The target is the plasmid replication protein RepB from Gammaproteobacteria.

Target sequence: MDKNAIKMLFDNGVVQAAEIIESPTKPMHWNIQFRLRNGSIEILEDSRGKGAKIYSKLDTAARAVNLIGFKSVSISMPTHMGQAIPKPEDFNLG

Starting nanobody, numbered sequentially along the chain: QVQLQESGGGLVQAGGSLRLSCAASGNISSIRSTGWYRQAPGKERELVASIFKFDIALYADSVKGRFTISRDNAKNTVYLQMNSLKPEDTAVYYCAAMTRPPDRGSTNFADSYDYWGQGTQVTVSS

Folding the sequences together gives this model.
């Protein structure tokens, strides 16, 4: 689902939550997914129809969520098998 | 404001089909979502299906795969195609319109629908 469709659903109260998850194919890269009121999960897609939008930086993903209108977002952290230990500022969304 | 006119209810045998229609009039440009709710005797009103812009549809789990909500923008009409009907689908079906966004943190999605039709009876006999 593209950003414009998600924004529309968010403005109408259809989106319950936004979640940032690690990309299943690229370590330390991020996808954004949304839980709708019906329980379904929608992945943020590239506007050019190229599949899931991939973010290389967590703060860029968090800003994208905030621009839609969310005041908070859940982040599913990778396991301790991740390569880099994030600095505290890498988790600051505000 | 917004006026909603339901039609298409009736008596049908189990396994049968019905199509409900909801024609909207008045300030139709203000409508954000149109939905179908139902209420059986002694039960609370429950969401059956709703449709938003970009044809995003939400369904109750009890009707997924059997019911389809659709919209004809030229006629300002929303349809509920009900297939494989069961006796437990027996209820009064209400068309409802949302013209204002819900408050964040709302605990009741139905409270966001501010215009309601009169209801149409659907009775599914065994």

All structures and binding effects described here are computed predictions, not measurements.

## Step 1

Q: The starting nanobody has no reliable placement on the target, so its contacts are unknown. What do F52L in CDR2 and F109T in CDR3 do?

A: The variant ranks lower. It also lacks a reliable placement, so contacts cannot explain the loss of rank. The starting design remains the running best.

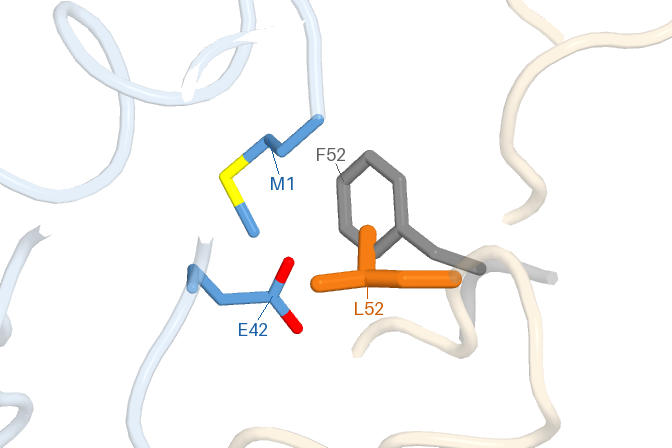
F52L near target M1 and E42, with the old side chain gray, the new one orange and target residues blue. Only one of the repeated predictions is pictured each time, with dashes for its possible hydrogen bonds; only those that persist from model to model count as bonds in the text.

## Step 2

Q: With contacts still unknown, what follows from I56V and L58I in CDR2?

A: This design is expected to be a stronger binder and becomes the running best. V56 rests against A5, M8 and L9 on a target helix, while I58 meets the target's L9 and L36. These branched, nonpolar side chains probably suit the greasy patch, though their contributions cannot be separated.

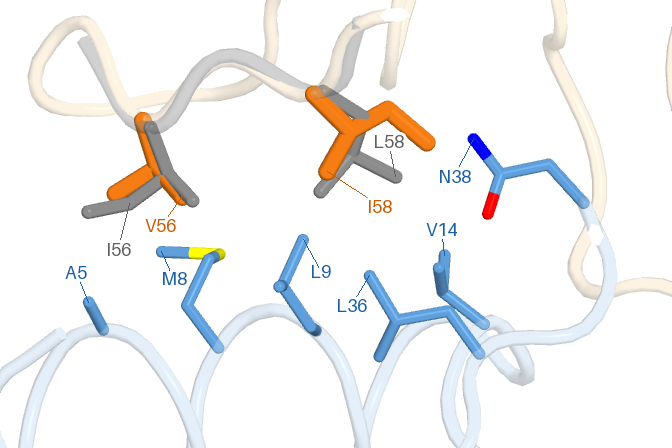
I56V and L58I with target A5, M8, L9, V14, L36 and N38.

## Step 3

Q: Neither D55 in CDR2 nor P101 in CDR3 touches the target consistently. What happens with D55G and P101S?

A: The rank is essentially unchanged, and neither substitution is kept. The new residues also stay clear of the target, which may explain the tolerance.

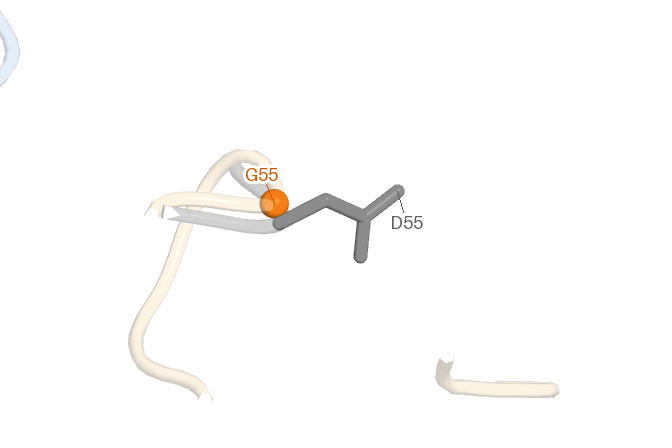
D55G, with no target residue close enough to draw.

## Step 4

Q: R32 in CDR1 hydrogen-bonds to target N12, P101 has no lasting contact, and the backbone of S106 in CDR3 bonds to target R37. How do R32H, P101S and S106V fare?

A: They rank lower and are dropped. V106 keeps the backbone bond and S101 stays free, but H32 only grazes N12. Losing that hydrogen bond may be the cost in this combination.

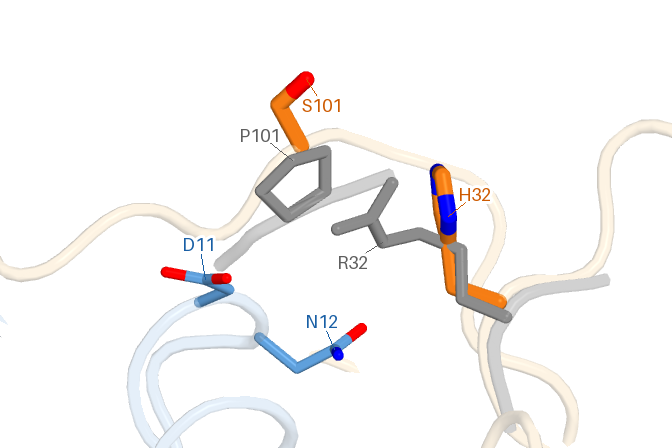
R32H and P101S near target D11 and N12.

## Step 5

Q: R32 bonds to target N12, while its neighbor S33 and P101 make no regular contact. What about R32H, S33A and P101S?

A: A much weaker binder is expected, with no dependable docking position. R32H is again a suspect, although it does not act alone.

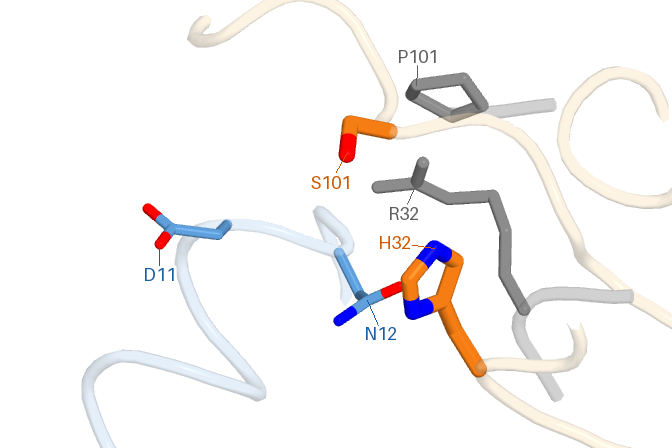
R32H and P101S beside target D11 and N12.

## Step 6

Q: F52 lies against the target's L9, N12 and V14, I58 against L9 and L36, and F109 against V14 and R37. What comes of F52T, I58Y and F109S?

A: The design ranks far lower, and its placement becomes uncertain. Trading two aromatic rings for small polar groups probably uncovers nonpolar target surface, and tyrosine may crowd position 58.

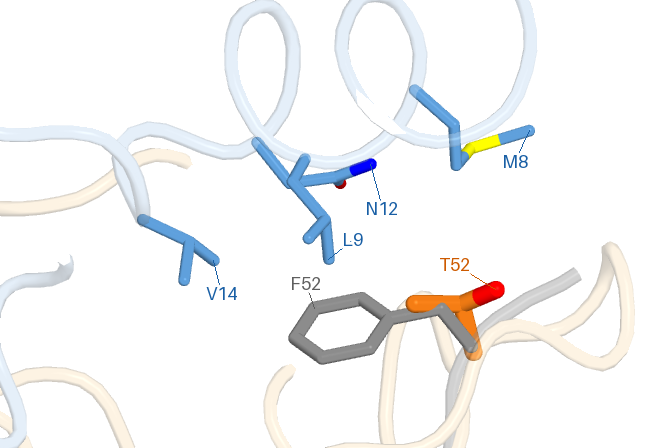
F52T overlaid on the earlier pose, with target M8, L9, N12 and V14.

## Step 7

Q: F52, V56 and F109 cover the target's patch around L9 and V14, and the S106 backbone bonds to target R37. What is the effect of F52L, V56S, S106H and F109L?

A: This variant is expected to be a far weaker binder, without a clear pose. Leucine is nonpolar but may not replace a flat ring's coverage, and serine offers the helix little hydrophobic surface.

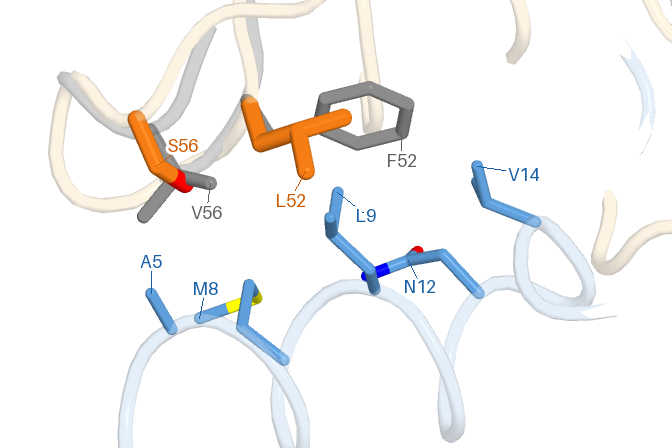
F52L and V56S overlaid on the earlier pose, with target A5, M8, L9, N12 and V14.

## Step 8

Q: In CDR2, A57 brushes target M1 and the Y59 backbone bonds to target N38 and S40. S112 in CDR3 brushes target R37. How do A57G, Y59I and S112Y compare?

A: They rank much lower, with no settled position. Backbone bonds need no particular side chain, but glycine and isoleucine may alter the strand presenting them. The bulk of Y112 could also interfere.

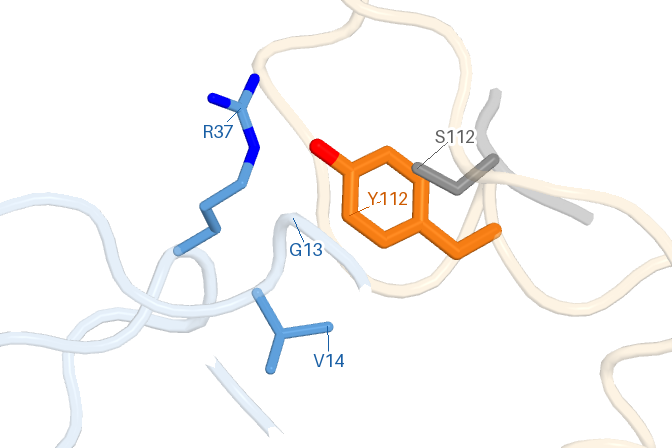
S112Y with target G13, V14 and R37.

## Step 9

Q: K53 in CDR2 leans on target M8, and I58 on L9 and L36. In CDR3, M98 and T107 skim target N12 and R37, respectively. What do K53S, I58L, M98L and T107I bring?

A: A far weaker binder is expected, and docking is unresolved. I58L undoes part of step 2, so branching at 58 may matter, but three other substitutions cloud the comparison.

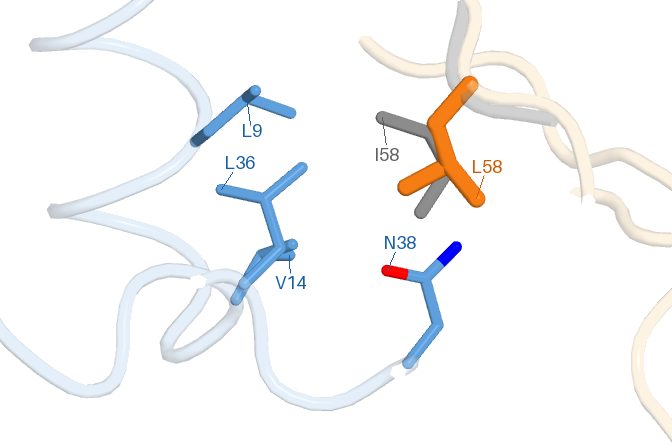
I58L overlaid on the earlier pose, with target L9, V14, L36 and N38.

## Step 10

Q: K53 touches target M8, A57 grazes M1, the S106 backbone bonds to R37, and A110 in CDR3 has no lasting contact. Where do K53S, A57P, S106V and A110E land?

A: The variant ranks lower and has no trustworthy pose. Proline removes a backbone NH and could distort the stretch between V56 and I58, though its effect is not isolated.

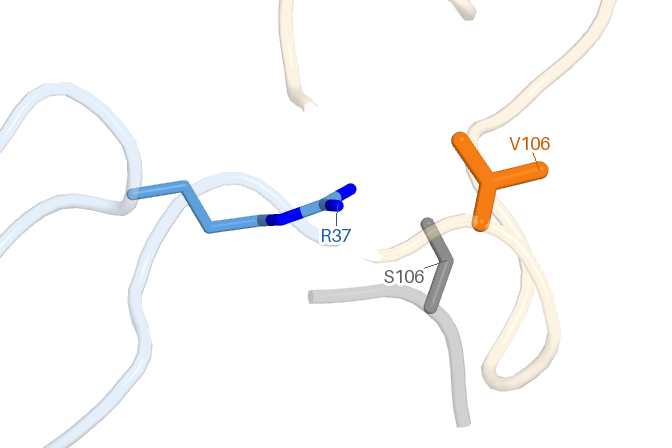
S106V beside target R37.

## Step 11

Q: R32 bonds to target N12, K53 meets M8, and V56 meets A5, M8 and L9. What results from R32K, K53L and V56I?

A: The rank falls far lower, and the placement is doubtful. Lysine keeps arginine's charge but not its hydrogen-bonding geometry, and isoleucine may fit the helix less well than valine. K53L could contribute too.

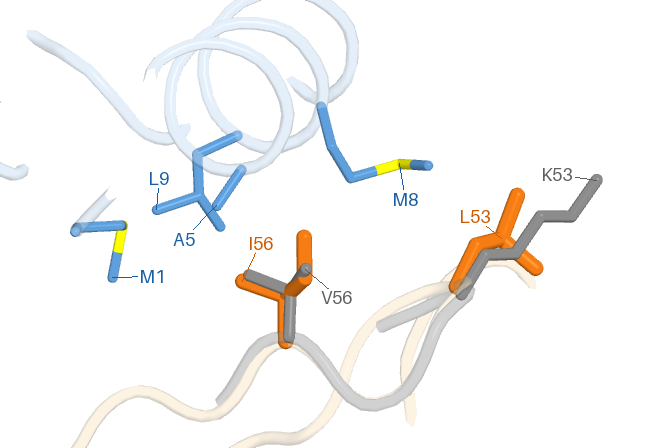
V56I and K53L overlaid on the earlier pose, with target M1, A5, M8 and L9.

## Step 12

Q: I58 sits against target L9 and L36, and the Y59 backbone bonds to target N38 and S40. How does the pair I58L and Y59R perform?

A: It is expected to be a much weaker binder, again without a defined pose. As in steps 8 and 9, changing this segment may disturb both nonpolar packing and backbone alignment. The step 2 design is still the running best.

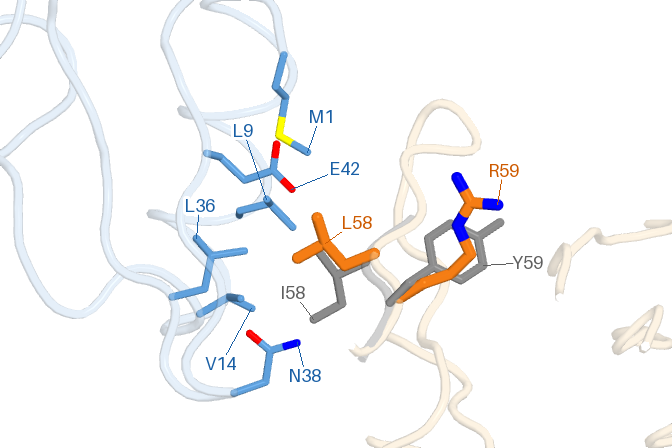
I58L and Y59R overlaid on the earlier pose, with target M1, L9, V14, L36, N38 and E42.

## Step 13

Q: S33 and P101 have no consistent contacts, and the S106 backbone bonds to target R37. What happens when S33A, P101S and S106V are combined?

A: The design ranks higher and becomes the running best. None of the new residues contacts the target steadily, and the bond from 106 is gone, so contacts do not explain the gain. Unlike steps 4 and 5, this combination retains R32.

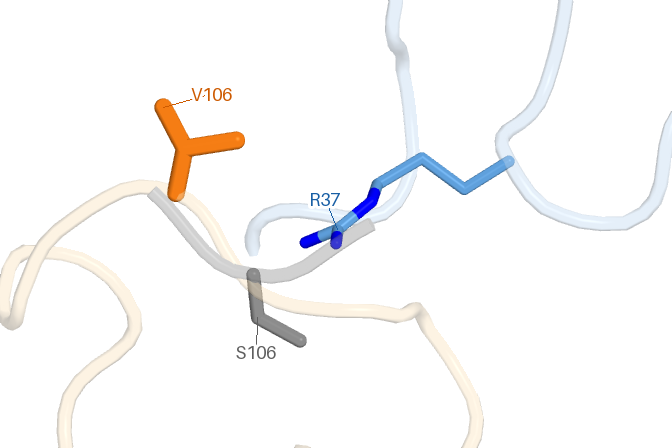
S106V near target R37.

## Step 14

Q: F52 covers target L9, N12 and V14, A57 brushes M1, and P102 in CDR3 rests on N12 and G13. What do F52R, A57S and P102I do?

A: They rank far lower, leaving the position on the target unclear. Arginine would bring a charge onto a largely nonpolar patch, and removing proline may loosen CDR3.

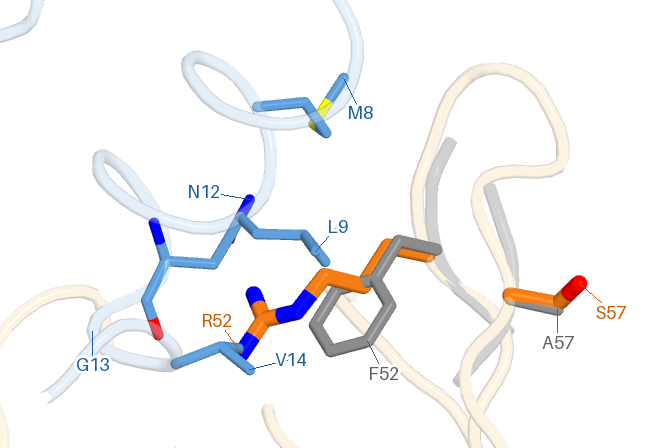
F52R and A57S overlaid on the earlier pose, with target M8, L9, N12, G13 and V14.

## Step 15

Q: R32 bonds to target N12 and K53 touches M8, while D55 and A110 make no regular contact. What follows from R32H, K53S, D55G and A110E?

A: This design is expected to be a far stronger binder and becomes the running best. H32 hydrogen-bonds to N12, while S53, G55 and E110 have no steady contacts. The binder's F54 gains contact with target L9 and N12, and V56 reaches M1. Meanwhile, F52 and P102 leave N12, and Y59 loses its bond to N38.

Serine and glycine flanking F54 may let CDR2 settle differently on the helix. All four substitutions appeared earlier in variants that brought no gain, so their value seems to depend on context.

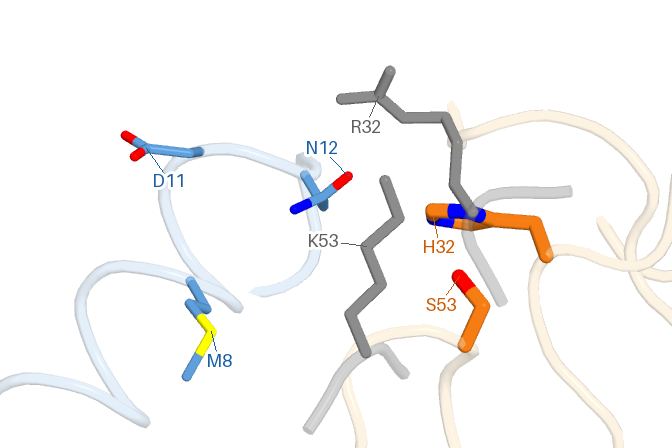
R32H and K53S with target M8, D11 and N12.

## Step 16

Q: The Y59 backbone now bonds to target S40, and F109 nestles among target V14, R37 and N38. How do Y59L and F109W fare?

A: The variant ranks much lower and cannot be placed reliably. Tryptophan may be too large for this site, and leucine may support the strand less well than tyrosine.

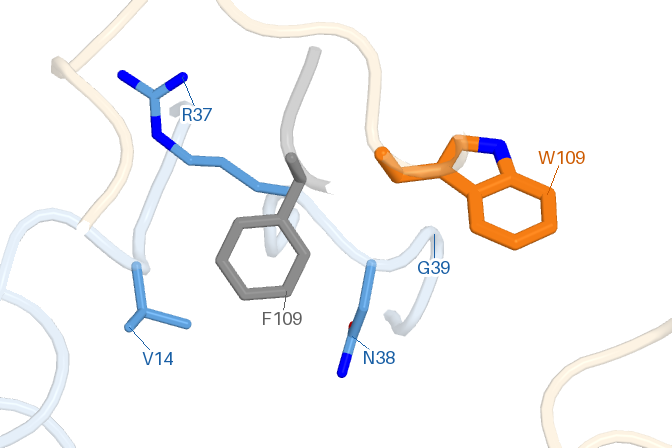
F109W with target V14, R37, N38 and G39.

## Step 17

Q: H32 and S101 now both hydrogen-bond to target N12, and F54 lies across target M8, L9 and N12. What is the effect of H32T, F54T and S101L?

A: A far weaker binder is expected, with uncertain docking. Leucine lacks serine's hydroxyl, T32 may be too short to reach N12, and T54 probably covers less of the helix.

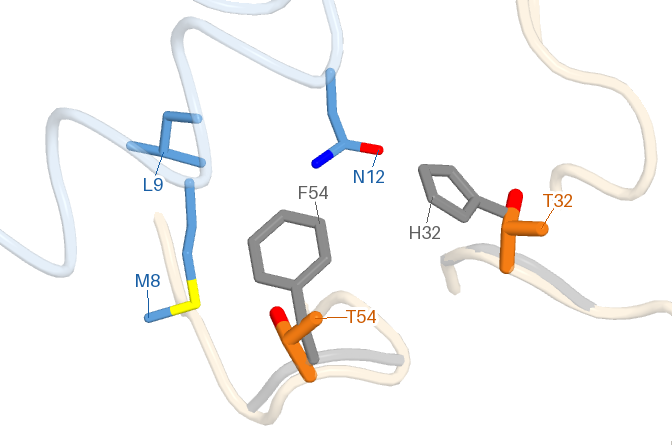
F54T and H32T overlaid on the earlier pose, with target M8, L9 and N12.

## What the target wants

The step 15 design is best overall and ranks far higher than the start, with moderate confidence in its predicted interface. It carries R32H, S33A, K53S, D55G, I56V, L58I, P101S, S106V and A110E.

Final sequence: QVQLQESGGGLVQAGGSLRLSCAASGNISSIHATGWYRQAPGKERELVASIFSFGVAIYADSVKGRFTISRDNAKNTVYLQMNSLKPEDTAVYYCAAMTRSPDRGVTNFEDSYDYWGQGTQVTVSS

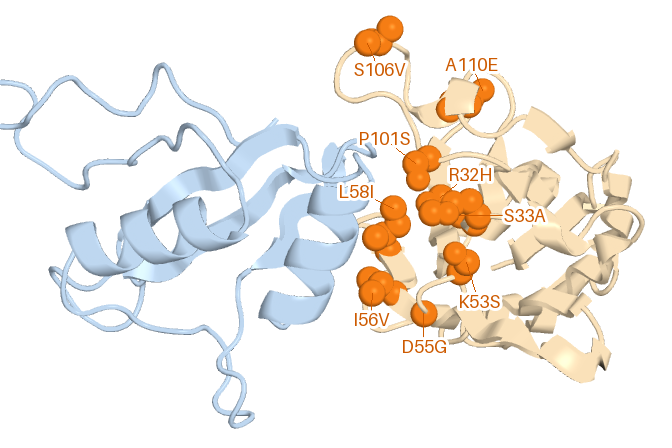
The final complex, with the target pale blue, the binder pale orange and changed side chains as orange spheres.

The predictions favor nonpolar cover for the target's L9 and its surroundings, including A5, M8, V14 and L36. The binder supplies phenylalanines at 52, 54 and 109, valine at 56 and isoleucine at 58. They also favor hydrogen-bonding partners for target N12, here H32 and S101, and small residues flanking F54.

At the edge, binder Y59 makes a backbone bond to target S40, and D103 and T107 do so to R37. The framework contributes too, though no step varies it: L47 touches target N38, D61 and K64 bond to the I41 backbone, and K64 forms a salt bridge with E42.

The predictions argue against replacing the three phenylalanines or Y59, putting polar or charged groups on the greasy patch, and returning 56 or 58 to their starting residues. Because every step combines substitutions, these preferences are inferred from combinations rather than established for single residues.